# Tuning a nanobody against a molybdopterin synthase sulfur carrier subunit

The target is the molybdopterin synthase sulfur carrier subunit from Acidobacteriota, or possibly one domain of it: MRVQVLFFGVLRDLVGRASETLELDEDATVADVLEHYQSRIPKIREMLPSLALSVNQHYSGPGAVLGNGDEVALLPPVSGGACR

The starting nanobody: QVKLEESGGGLVQAGGSLRLSCAASGRTDSIVKVGWFRQTPGKERELVAAIYEYLNITHYADSVKGRFTISRDNAKSTVYLQMNSLKPEDTAVYYCAARLKGESYRYWGPGTQVTVSS

Here is the predicted structure of the unmutated complex.
């Protein structure tokens, strides 16, 4: 299945784009999205505990099951500018 | 490449327990996710439980939550599914599947039959 991943704040800079389409298995969850990006960009791993996650504009946990065409947003904390 | 082999299936009475094992060989250090799936004839295969190696997250289907537990051994070569309080509707062929880092394809085991009699 295909999902749209949206990046905000510092994640947009780290990934290099505002969004991308990700191909996942039919039984994928938000955790699969997190695993993909933490494997690709190790710096994202440090941010994972503080990210807010949404599916189709609803806050979700990493266990949320995804469907084809779902929109997953990765939302960093608003006060993250104090540290590098 | 990774090869997976399930074991521990069989016949059990309702209310009983079984423990399934998924032994992995090959490039097991690259595994990022292991899942247990089940399928009954004429139905689509469904995810039962998954463990995400680097995230230390487990996930369970609602139908098995509180009854099944996914775990792994210390060497990370075997993943277990402890199935308690089994019901006749849990009867299925159970498959383990693994995904490796950087790959989108899943590797599947041949499956093991679990039959729960009433």

The site on the target includes a strand (Glu23, Leu24), loop residues (Asp25, Asp27, Thr29, Pro62, Gly63) and helical residues (Ala31, Asp32, Leu34, Glu35, Gln38, Arg45, Leu48). Numbering runs sequentially along each chain, not by an antibody scheme.

Every structure and outcome here is a computer prediction, not a laboratory measurement. Each step mutates the current lead, the best binder so far, and is compared with it.

## Step 1: Y52N and R106T

Is this variant predicted to be an improvement or a regression? A regression. In the starting binder, CDR2's Tyr52 hydrogen-bonds to target Thr29 and Asp32 and rests against Ala31, while CDR3's Arg106 forms salt bridges with target Asp25 and Asp27. With both shortened, the binder cannot be placed reliably. Either loss could be responsible.

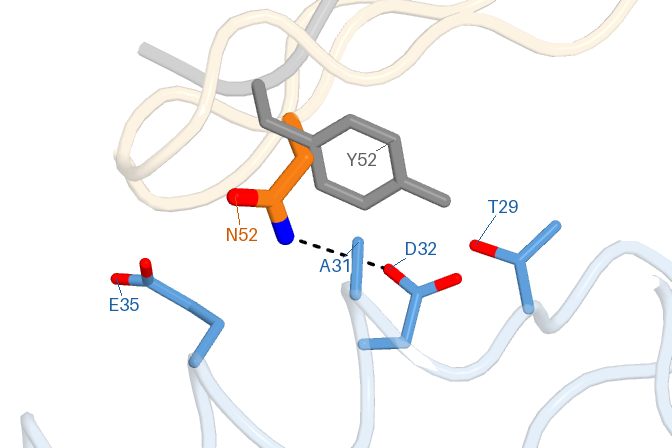
Y52N, with the old side chain in gray, the new in orange, and target Thr29, Ala31, Asp32 and Glu35 in blue. Throughout, dashed lines are the polar contacts of just the one model drawn; the text goes by what most predictions agree on, which may be fewer bonds.

## Step 2: H59K and S104R

Do these mutations affect predicted binding? They seem to: it weakens. CDR2's His59 lies against target Thr29, and CDR3's Ser104 grazes target Asp25. The variant has no dependable binding position, so extra positive charge does not automatically help at this acidic site.

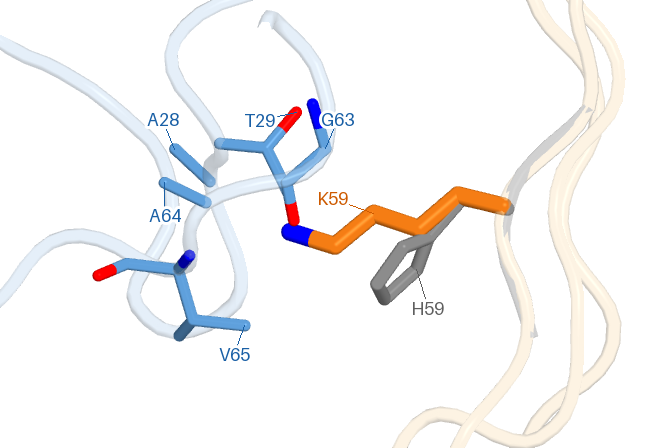
H59K, laid onto the earlier design's pose, near target Thr29, Gly63 and Ala64.

## Step 3: R99L and S104N

Is this pair likely to strengthen binding? No, the prediction is that it weakens it. CDR3's Arg99 pairs with target Asp25 and Asp32, which leucine cannot do. That may be why the variant's placement is uncertain, though Asn104 could contribute.

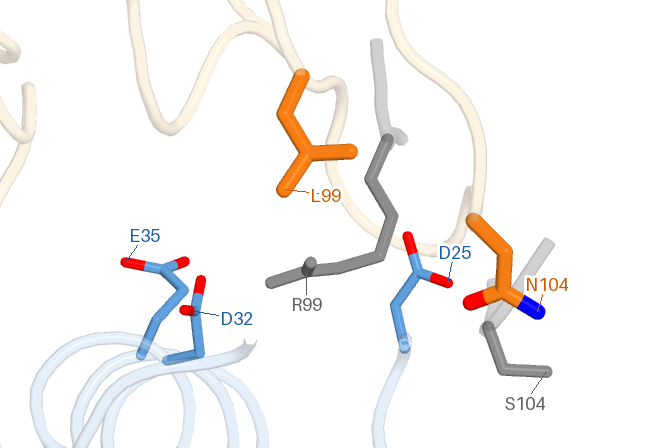
R99L and S104N, with target Asp25, Asp32 and Glu35.

## Step 4: L55H

Would you expect L55H to help the binder engage the target? No, it is predicted to hinder engagement. CDR2's Leu55 nestles against Ala31, Leu34 and Glu35 on the target helix. With histidine, no convincing arrangement emerges, suggesting that a polar ring fits this partly hydrophobic patch poorly.

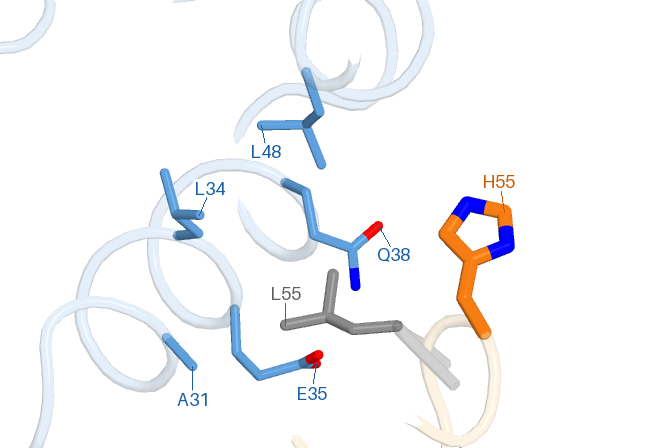
L55H, laid onto the earlier design's pose, with target Ala31, Leu34, Glu35 and Gln38.

## Step 5: S104I

Does S104I improve predicted binding? Yes. Isoleucine only brushes target Asp25, as serine did, so its own contacts don't explain the gain. Elsewhere, Lys33 in the binder's CDR1 adds a salt bridge to target Asp27, hinting at an indirect effect. S104I joins the current lead.

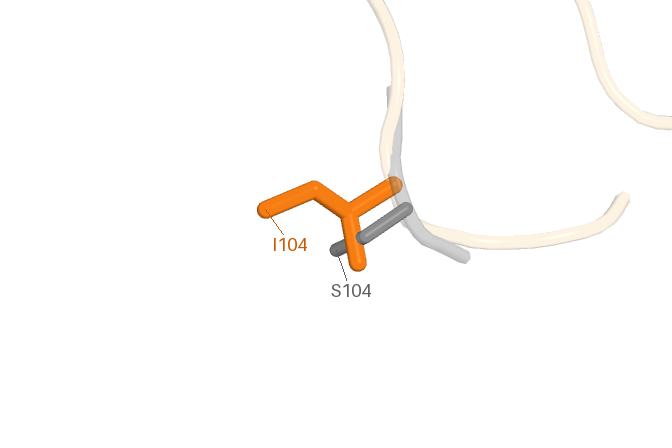
S104I, with no target residue close enough to be drawn.

## Step 6: I57F

Is I57F a predicted improvement or a regression? An improvement. CDR2's Ile57 touches target Pro62, whereas phenylalanine spreads across Ala31, Pro62 and Gly63. A flat ring plausibly suits a surface made of such small residues and a proline. Binder Tyr52 also reaches target Glu35 and gives up its hydrogen bond to Thr29. I57F is carried forward.

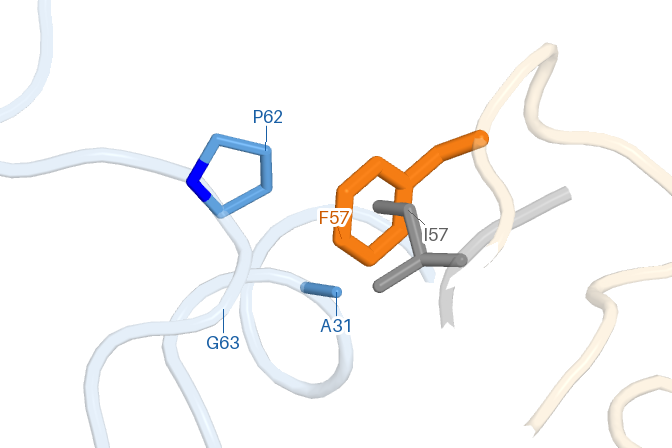
I57F, with target Ala31, Pro62 and Gly63.

## Step 7: F57I and G102Y

Do these mutations alter modelled binding? They appear to: it weakens. Isoleucine at 57 keeps target Ala31 and Pro62 but loses Gly63. In CDR3, Gly102 has no lasting target contact, while tyrosine leans on target Ser39 and hydrogen-bonds to its backbone. Binder Tyr52 also regains its bond to target Thr29. These additions apparently fail to repay the lost ring, though Tyr102 may carry its own cost.

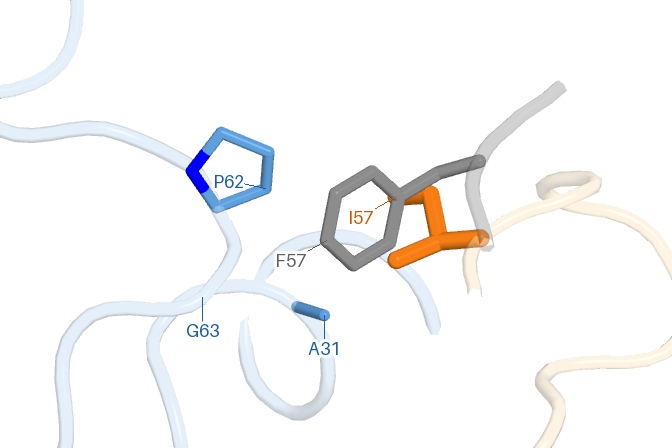
F57I, with target Ala31, Pro62 and Gly63.

## Step 8: F57L and R106N

Are these mutations likely to strengthen binding? No, they are expected to weaken it. Of the ring's target contacts, Leu57 keeps only Pro62. Asn106 trades salt bridges with target Asp25 and Asp27 for a hydrogen bond to Asp25. Binder Arg99 loses a salt bridge it has by now formed with target Glu35, although Tyr52 recovers target Thr29. Less coverage and less charge pairing could both matter.

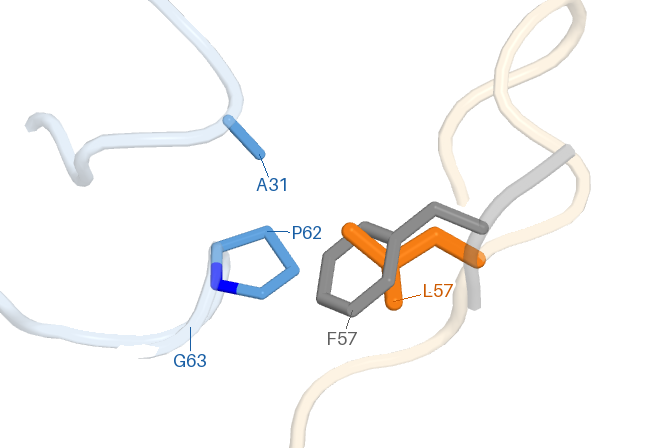
F57L, with target Ala31, Pro62 and Gly63.

## Step 9: R99N

Should R99N help the binder engage the target? No, the prediction has it hindering engagement. Arg99 bridges to target Asp32 and Glu35, whereas the shorter, neutral asparagine hydrogen-bonds to Asp25. Binder Lys33 also stops pressing against target Asp32, and Tyr52 against Glu35. This isolated change suggests that position 99 needs arginine's reach and charge.

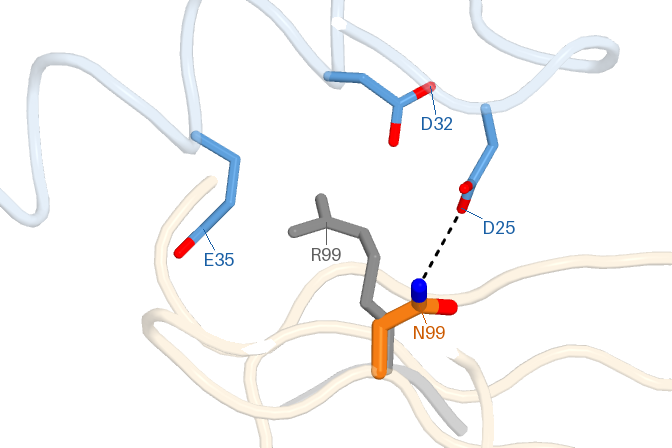
R99N, with target Asp25, Asp32 and Glu35.

## Step 10: Y54N and R106K

Does this pair improve predicted binding? Yes, by a large margin. CDR2's Tyr54 rests on target Arg45, while asparagine only skims Gln38 and Arg45. Lys106 preserves the salt bridges with target Asp25 and Asp27 and adds a backbone hydrogen bond to Asp25, which binder Tyr105 now contacts too. CDR3 may be better seated, but neither mutation can take the credit alone. Both enter the current lead.

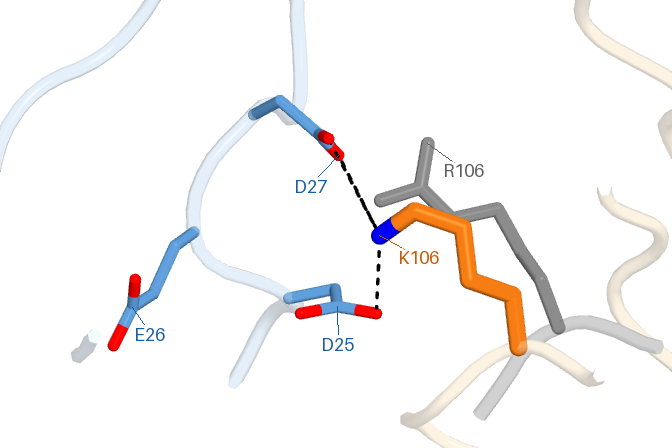
R106K, with target Asp25, Glu26 and Asp27.

## Step 11: N54L

Is N54L modelled as an improvement or a regression? A regression. Leucine, like asparagine, hardly reaches target Gln38 and Arg45, and binder Tyr52 regains its bond to target Thr29. The contacts don't explain the drop. Perhaps asparagine better suits these polar surroundings or the shape of CDR2.

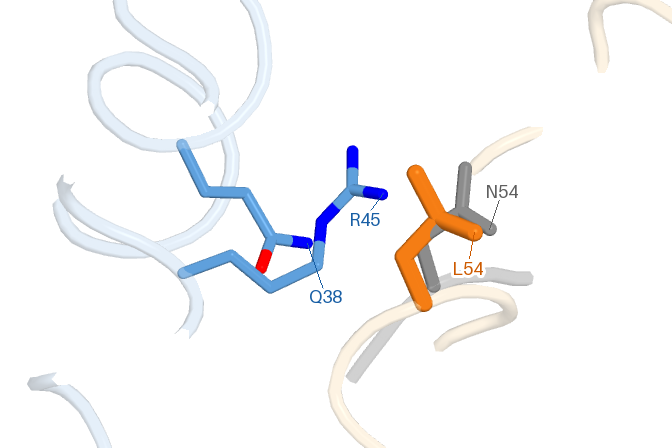
N54L, with target Gln38 and Arg45.

## Step 12: G102I

Does G102I affect computed binding? It seems to: binding weakens sharply. Gly102 makes no persistent target contact, yet with isoleucine the binder cannot be positioned with any certainty. Bulk alone is an incomplete explanation, since the Tyr102 variant still docked. CDR3 may need a backbone shape that glycine adopts easily and beta-branched isoleucine resists.

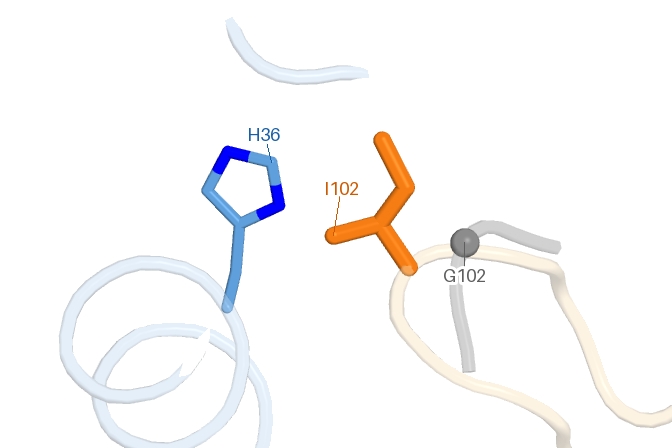
G102I, laid onto the earlier design's pose, with target His36.

## Step 13: L100E and G102I

Is this combination likely to strengthen binding? No, it is predicted to weaken it greatly. Neither CDR3 position consistently touches the target in the current lead, and the variant's placement is unreliable. G102I does this by itself, so Glu100 offers no rescue and its own effect is unclear.

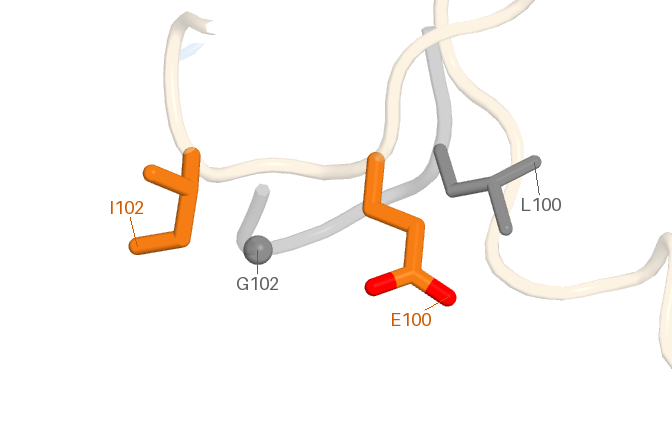
G102I and L100E, with no target residue close enough to be drawn.

## Step 14: F57Y

Would you expect F57Y to help engagement? No, predicted engagement seems unaffected. In the current lead, Phe57 sits against just Pro62 of the target. Tyrosine keeps that contact, touches Ala31 and hydrogen-bonds to the Gly63 backbone. The shared ring may be what counts, with the new bond merely offsetting the hydroxyl's lost contact with water. Phe57 stays.

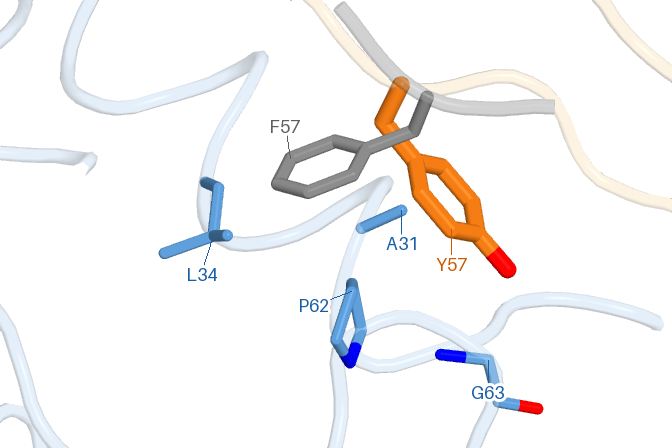
F57Y, with target Ala31, Leu34, Pro62 and Gly63.

## Step 15: G102I and E103R

Do these mutations improve modelled binding? No, they make it far worse. Like Gly102, CDR3's Glu103 has no regular partner on the target. Reversing its charge does not restore a trustworthy binding position alongside Ile102, and the effect of E103R alone remains unknown.

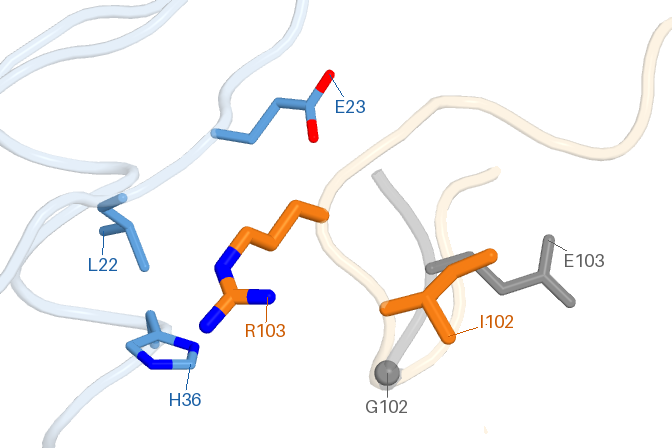
G102I and E103R, with target Leu22, Glu23 and His36.

## Step 16: F57E

Is F57E a predicted improvement or a regression? A large regression. The ring on target Pro62 gives way to a carboxylate, and no credible complex results. A negative charge is probably ill suited to a nonpolar patch beside an acidic helix.

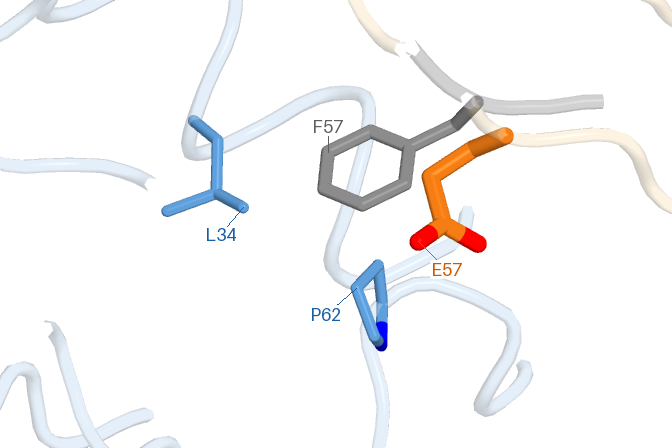
F57E, with target Leu34 and Pro62.

## The final design

The best design comes from step 10 and carries Y54N, I57F, S104I and R106K. It is predicted to bind far better than the starting nanobody, with moderate confidence in its interface.

Its sequence: QVKLEESGGGLVQAGGSLRLSCAASGRTDSIVKVGWFRQTPGKERELVAAIYENLNFTHYADSVKGRFTISRDNAKSTVYLQMNSLKPEDTAVYYCAARLKGEIYKYWGPGTQVTVSS

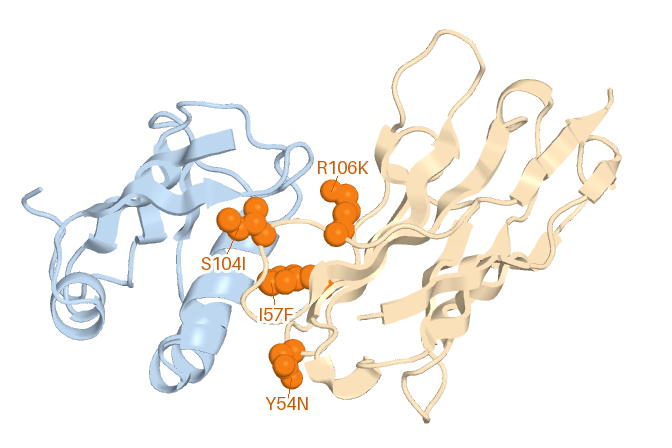
The whole final complex, with the target pale blue, the binder pale orange and side chains that differ from the start as orange spheres.

## What this target wants

The predictions favor positive side chains placed to meet particular target acids. Binder Arg99 pairs with Asp32 and Glu35, Lys106 with Asp25 and Asp27, and Lys33 with Asp32. Every variant with a neutral residue at 99 or 106 fares worse, though only R99N is tested alone.

They also favor nonpolar and aromatic side chains in CDR2: Leu55 on the target helix, and phenylalanine or tyrosine at 57 over target Pro62. Binder Tyr52 lies along the same helix and hydrogen-bonds to target Asp32. At position 54, asparagine is preferred to leucine.

In CDR3, the predictions favor isoleucine over serine at 104. In the final complex, Ile104 rests on target Glu23 and Leu24, while binder Tyr105 hydrogen-bonds to Glu23. Glycine is the safest choice seen at 102, despite having no steady partner.

The clearest predicted liabilities in the binder are isoleucine at 102 and glutamate at 57, followed by histidine at 55, asparagine at 99 and leucine at 54. An extra hydrogen bond is not enough to judge a design by: the one from binder Tyr52 to target Thr29 repeatedly returns in variants predicted to bind less well.